# Redesigning a minibinder for a bacterial HepT toxin

The target is a bacterial HepT family RNase, the toxin of a type VII toxin-antitoxin system. Its binding site spans two helical stretches and the loop between them, and mixes hydrophobic side chains with charged ones.

Target sequence: MKRVLLNKIESIERCVKRIDDIYEGDIEKLNDYLYQDAIVLNIQRACQQSIDLSMYLCSKLGLGIPKDSRDSFRLLKSKGILTENTSNLMEKMVGFRNVVIHEYQDVELEVIKFIVKKGSKDFLTYTREILSYLKNLEEKEN

Starting minibinder, 67 residues: MSAEALPTSITFLDYMVASPGEMTDEFARGGRRTARRALRSAISRGDDEKRRQAEEILRRLEERLAQ

Modelled complex:
């Protein structure tokens, strides 16, 4: 369980790092379709990997079968693994997984900038809460 | 986007209203128009889930714009 969870966390964090490396805080890059496409792809990957992590953890803890991808976050919240704020934000953010690429091309730059900056923080808060859960398990086992 | 073709989708608004202080006033006003349209459409269809989603988005945008 722990090794698989750590690998999934690292995969999410790699996507966040790629977004940060591409963006580099330079708003001008977000006007370039190559940079937009790379950022959007990593946002969608991070969303999917976050779903995969929450689903895996629900299965391993026997929390029941999530009704859909968003329900997996709610089940982790009900177990006390995620805070309410993190569960709520992840439920909303994973909706980006299915947004078609041309909708991003029509989206205002302010929206893209918001998602890049806020989304990165939300993904890392999510992985941090899962890591805290793993650390608490290790302390109880020792 | 042009002044006539504005608002971001409900998906983006639903996420963004969690941190409303990071929106410009102009964007929040456009989002309010989008949320109002989504609310009217959900009421017309009897879609309670979409109605509640639009109502919450609208509430948060109104609070943001009142500051």
């Amino acid at each position: 369980m722990k090794r698989v969870l750590l690998n999934k966390i690292e995969s999410i964090e790699r996507c966040v790092k790629r977004i940060d490396d591409i963006y580099e805080g330079d708003i001008e890059k977000l006007n370039d379709y190559l940079y937009q496409d790379a950022i959007v792809l990593n946002i969608q990957r991070a969303c999917q990997q976050s779903i995969d992590l929450s689903m895996y953890l629900c299965s391993k803890l026997g929390l029941g079968i999530p009704k859909d991808s968003r329900d997996s976050f709610r089940l982790l919240k009900s177990k006390g693994i995620l805070t309410e704020n993190t569960s709520n934000l992840m439920e909303k953010m994973v909706g980006f997984r299915n947004v078609v690429i041309h909708e991003y091309q029509d989206v205002e730059l302010e929206v893209i900038k918001f998602i890049v900056k806020k989304g990165s923080k939300d993904f890392l808060t999510y992985t941090r809460e899962i890591l805290s859960y793993l650390k608490n398990l290790e302390e109880k086992e020792n | 986007m042009s002044a006539e073709a504005l608002p971001t989708s409900i998906t983006f608004l639903d996420y963004m209203v969690a941190s409303p202080g990071e929106m410009t006033d102009e964007f929040a006003r456009g989002g309010r128009r989008t949320a109002r349209r989504a609310l009217r459409s959900a009421i017309s269809r009897g879609d309670d889930e979409k109605r509640r989603q639009a109502e919450e988005i609208l509430r948060r945008l109104e609070e943001r714009l009142a500051q």

All structures and outcomes here are computed predictions rather than measurements. Every swap is made in the binder, on the best design so far.

## Trial 1: F12M and S19F

Binder Phe12, in the first helix, rests against target Phe96, Val99, Val107, Val111 and Ile115. Binder Ser19, in the following loop, touches target Phe114. With these swaps, predicted binding gets much worse.

No reliable bound structure emerges. Flexible methionine may fill the hydrophobic patch less well than a ring, but the two swaps cannot be separated here.

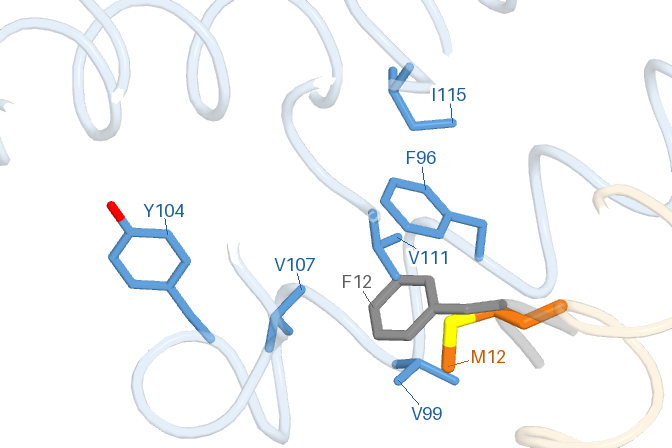
F12M near target Phe96, Val99 and Ile115, with the old side chain gray, the new one orange and target residues blue. Here and below, any dashes link polar atoms that lie close in one sampled model; a bond that most other predictions lack is treated as absent in the text.

## Trial 2: L6N and D14I

In the binder's first helix, Leu6 grazes target Glu108, while Asp14 forms a salt bridge with target Lys92. The takeaway is that modelled binding deteriorates.

The binder's placement becomes uncertain. Isoleucine cannot pair with lysine's charge, and asparagine tends to favor helices less than leucine does, so either could contribute.

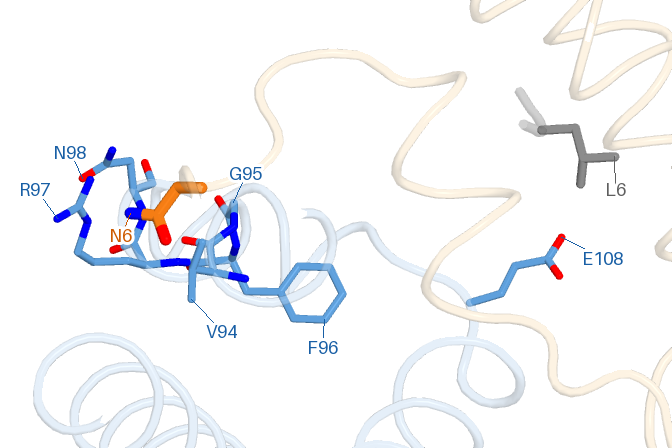
L6N overlaid on the earlier pose, with target Phe96, Arg97 and Glu108.

## Trial 3: Y15D

Binder Tyr15, also in the first helix, lies against target Lys92, Met93, Phe96, Phe114, Lys118 and Asp122. It hydrogen-bonds to Asp122 and to the backbone of Lys118 and Gly119. The predicted consequence of Y15D for complex formation is a loss.

No dependable pose is found. Aspartate is probably too short and too charged to replace a ring among these side chains.

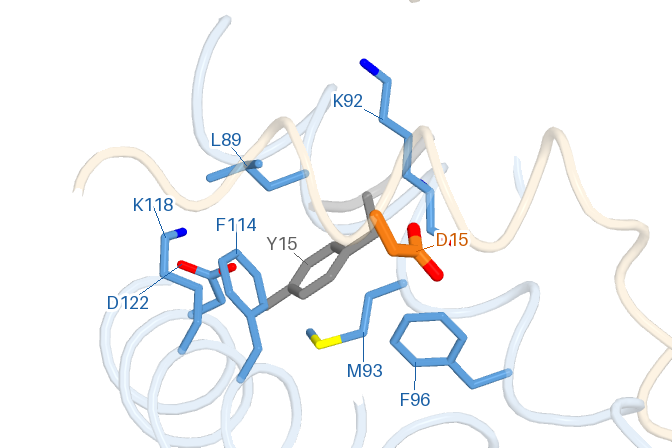
Y15D overlaid on the earlier pose, with target Met93, Phe96, Phe114 and Asp122.

## Trial 4: Y15R

Arginine now replaces the same tyrosine, which bridges the target's two helical stretches. Predicted affinity after Y15R is sharply reduced.

Again the complex is poorly defined. Arginine has length and can donate hydrogen bonds, but it brings positive charge near target Lys92 and Lys118. Taken with Y15D, this suggests that the pocket prefers a neutral aromatic side chain.

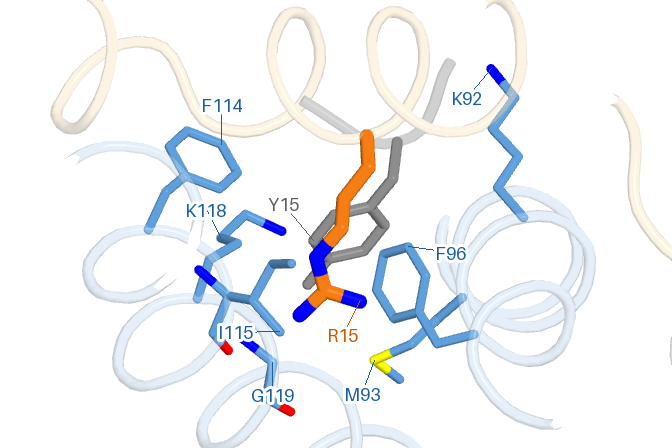
Y15R overlaid on the earlier pose, with target Lys92, Phe114 and Lys118.

## Trial 5: S19F and G21D

Both swaps lie in the binder's loop, where Ser19 touches target Phe114 and Gly21 has no lasting contact. The binder bearing them is predicted to engage the target far more tightly than the best design so far.

Phe19 packs against target Leu89, Lys92 and Lys118, while Asp21 makes no steady contact. The binder shifts: its Thr8 gains target Val99 and Tyr104, and its Tyr15 gains Ile115. Meanwhile, binder Asp14 loses its packing on Lys92, and Thr24 its hydrogen bonds to Glu110.

The new ring plausibly covers the leucine and the lysines' hydrocarbon stems, although Asp21 could help by shaping the loop. Both swaps are carried forward. Since S19F also appeared in trial 1, suspicion there now leans toward F12M.

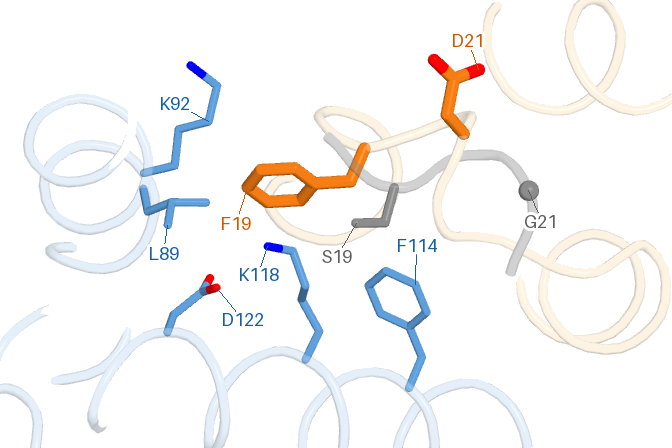
S19F and G21D, with target Leu89, Lys92 and Lys118.

## Trial 6: A5T and F12I

Binder Ala5, early in the first helix, has no stable contact, and Phe12 now sits against target Phe96, Val99 and Ile115. When it comes to this pair, computed binding gets much worse.

No convincing complex forms. Isoleucine keeps the hydrophobicity but probably misses the ring's shape, and threonine may also weaken the helix.

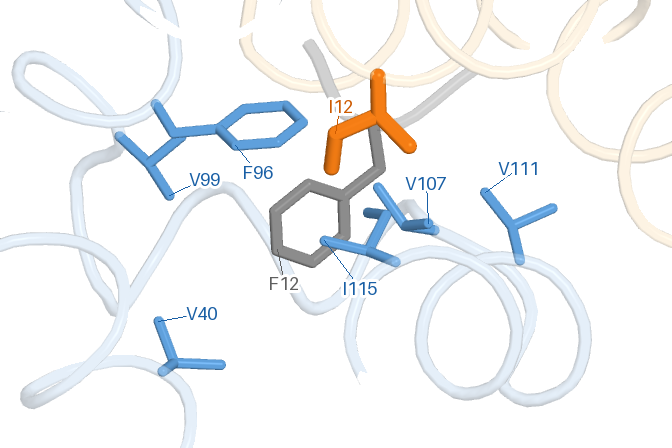
F12I with target Phe96, Val99 and Ile115.

## Trial 7: Y15F and F19S

Binder Tyr15 fills its pocket and hydrogen-bonds to target Asp122, while Phe19 covers Leu89, Lys92 and Lys118. Here the takeaway is that predicted binding deteriorates greatly.

The pose is no longer reliable. One swap removes the hydroxyl that bonds to Asp122, and the other removes the loop's ring. Either or both could be responsible.

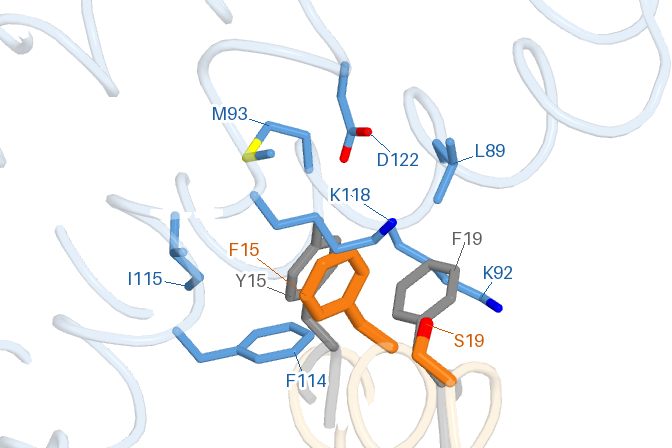
Y15F and F19S, with target Leu89, Lys92, Lys118 and Asp122.

## Trial 8: L6V and F12Y

Binder Leu6 now lacks a steady contact, while Phe12 meets target Phe96, Val99 and Ile115. The modelled consequence for complex formation is a large loss.

The binder finds no settled position. Tyrosine retains the ring but adds a hydroxyl that may be hard to accommodate in a nonpolar patch. Valine's low helix preference could also matter.

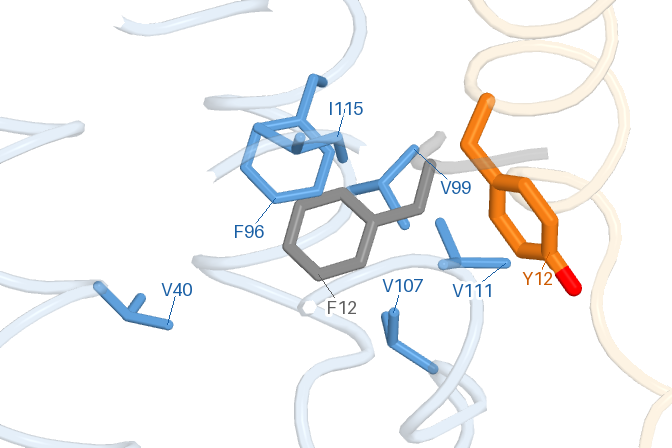
F12Y with target Phe96, Val99, Val107 and Ile115.

## Trial 9: M16R

Binder Met16, in the first helix, packs against target Val111 and Phe114. Expected affinity after M16R is greatly reduced.

No trustworthy pose remains. This single swap suggests that a charged group is a poor substitute for methionine on this hydrophobic surface.

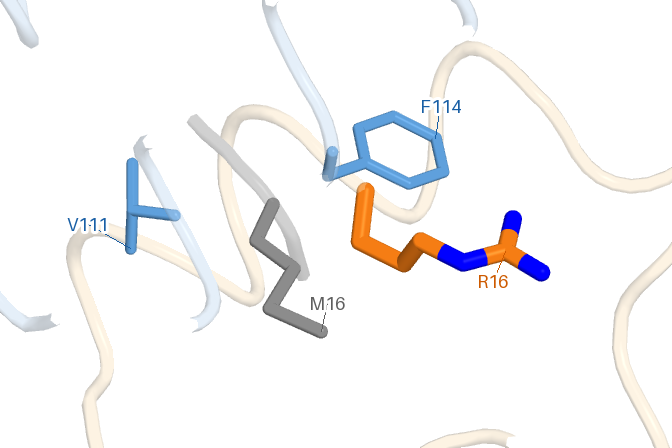
M16R with target Val111 and Phe114.

## Trial 10: A18S and R33K

Binder Ala18, late in the first helix, touches target Lys92. Arg33, in the second helix, forms salt bridges with target Glu108 and Glu110. The variant is predicted to engage the target far less tightly than the best design so far.

Its placement is uncertain. Lysine keeps the charge but lacks arginine's broad hydrogen-bonding head, a possible explanation that this trial cannot separate from A18S.

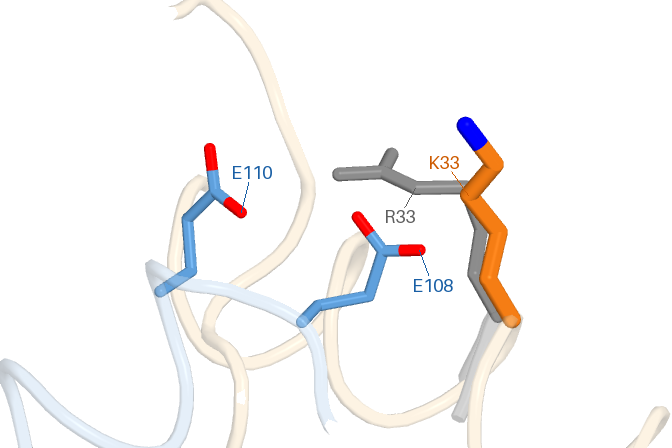
R33K overlaid on the earlier pose, with target Glu108 and Glu110.

## Trial 11: F12V

Valine replaces binder Phe12, the ring against target Phe96, Val99 and Ile115. With this swap alone, predicted binding gets much worse.

No well-defined complex results. Valine probably leaves the patch underfilled. Together with the methionine, isoleucine and tyrosine variants, it points to a need for a large, flat and wholly nonpolar side chain.

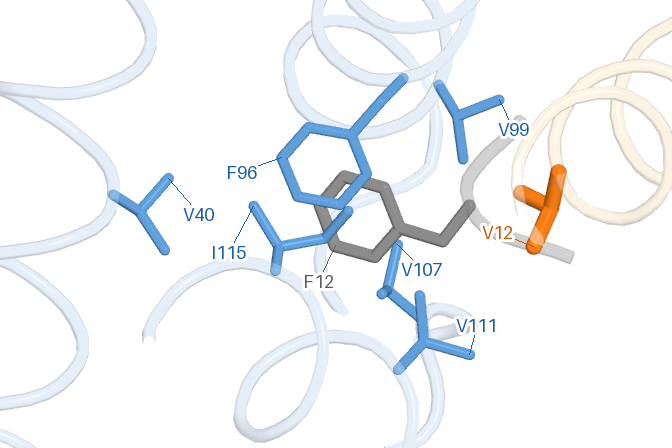
F12V with target Phe96, Val99 and Ile115.

## Trial 12: T8F and G30A

Binder Thr8, in the first helix, contacts target Val99, Glu103 and Tyr104. Gly30, in the second, brushes target Glu108, Glu110 and Val111. The takeaway is that computed binding deteriorates severely.

The prediction gives no dependable arrangement. Both swaps add bulk close to the target, so crowding at either position is plausible.

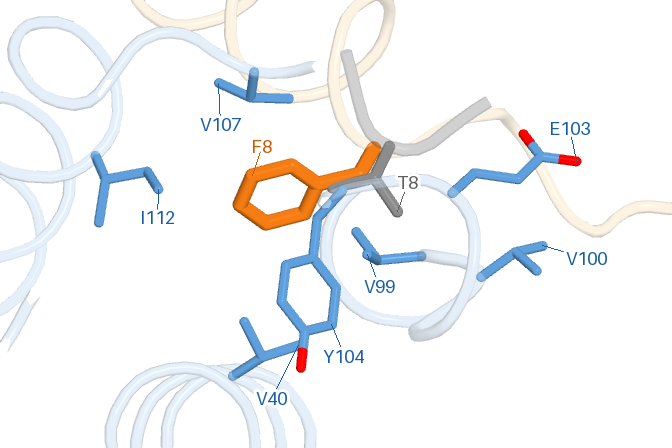
T8F with target Val99, Glu103 and Tyr104.

## Trial 13: A18S and F27H

Binder Ala18 touches target Lys92, and Phe27, in the second helix, lies against target Glu110, Lys113 and Phe114. The predicted consequence for complex formation is a gain.

Ser18 still touches Lys92, and His27 keeps Glu110 and Phe114 but not Lys113. Binder Phe19 gains target Phe114, while Arg33 loses its salt bridge to Glu110. A more polar ring may suit the neighboring glutamate, though neither swap is isolated.

Both are carried forward. Serine's acceptability here makes R33K the likelier cause of the loss in trial 10.

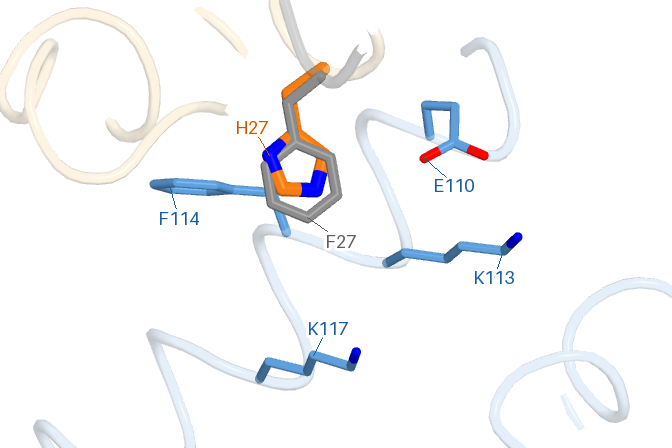
F27H with target Glu110, Lys113 and Phe114.

## Trial 14: E22L and R33M

Binder Glu22, in the loop, packs on target Phe114 and forms a salt bridge with Lys118. Arg33 pairs with target Glu108. Modelled affinity after these swaps is sharply reduced.

The pose becomes unreliable. Each swap removes a charge partner, which may explain the result, though their shares are unknown.

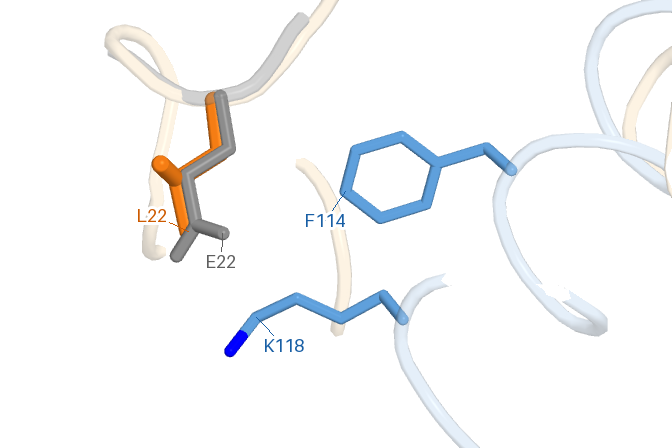
E22L overlaid on the earlier pose, with target Phe114 and Lys118.

## Trial 15: A5P and E26D

Binder Ala5 has no persistent contact, and Glu26, in the second helix, touches target Glu110. This variant is predicted to engage the target about as tightly as the best design so far.

Pro5 picks up target Asn98, and Asp26 still touches Glu110. Proline is often tolerated near the start of a helix, and aspartate leaves the pairing of like charges in place. Neither swap is kept.

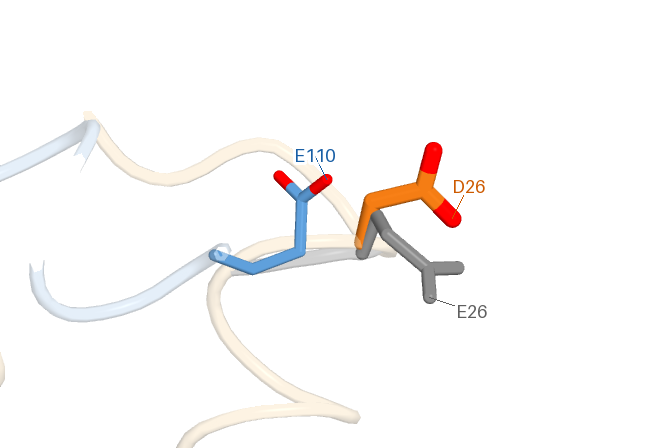
E26D with target Glu110.

## Trial 16: S9A

Binder Ser9, in the first helix, only grazes target Val107. When it comes to S9A, predicted binding gets better.

Ala9 makes the same faint contact, while binder Met1 gains target Asp106 and Glu4 gains Glu103. The local contact does not explain the gain, but alanine may stabilize the helix. The swap is kept.

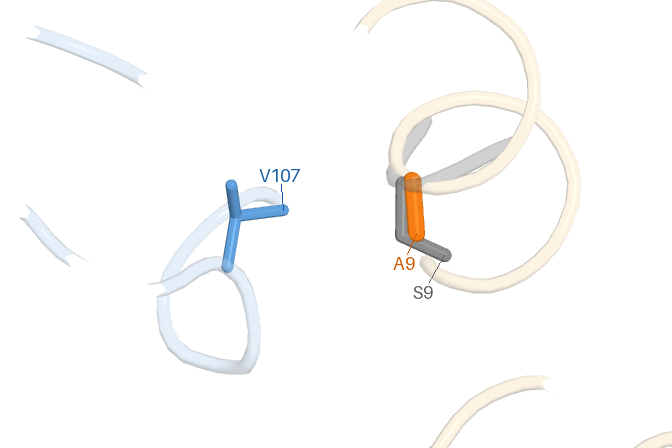
S9A with target Val107.

## The final design: S9A, A18S, S19F, G21D and F27H

The design from trial 16 is the overall best. It has a confidently modelled interface and is predicted to bind far better than the starting design.

Final sequence: MSAEALPTAITFLDYMVSFPDEMTDEHARGGRRTARRALRSAISRGDDEKRRQAEEILRRLEERLAQ

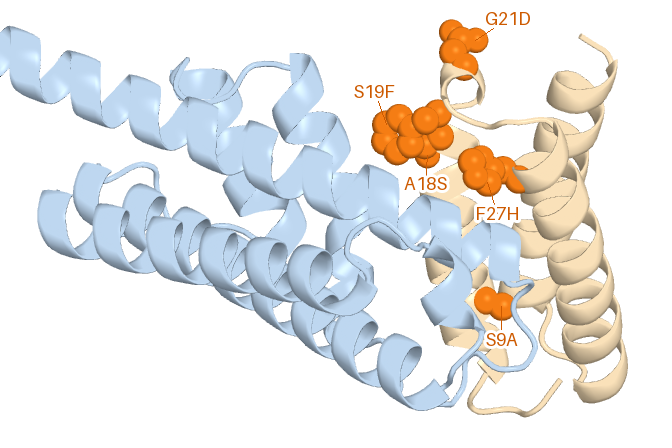
The final complex, with the target pale blue, the binder pale orange and side chains that differ from the start as orange spheres.

## What this target wants from a binder

The predictions favor a hydrophobic center presented by the binder's first helix: Phe12 against target Phe96, Val99 and Ile115, Tyr15 between the target's helices and reaching Asp122, and Met16 against Val111 and Phe114. Single swaps argue against shrinking position 12 or putting charge at 15 or 16, and they favor alanine over serine at 9.

Evidence from paired swaps is less certain. It favors Phe19 over target Leu89, Phe114 and Lys118, accompanied by Asp21, and Ser18 together with His27. It also supports keeping the salt bridges from binder Asp14 to target Lys92, Glu22 to Lys118 and Arg33 to Glu108. The predictions discourage replacing these charges with hydrophobic groups, or adding bulk at binder positions 8 and 30 together.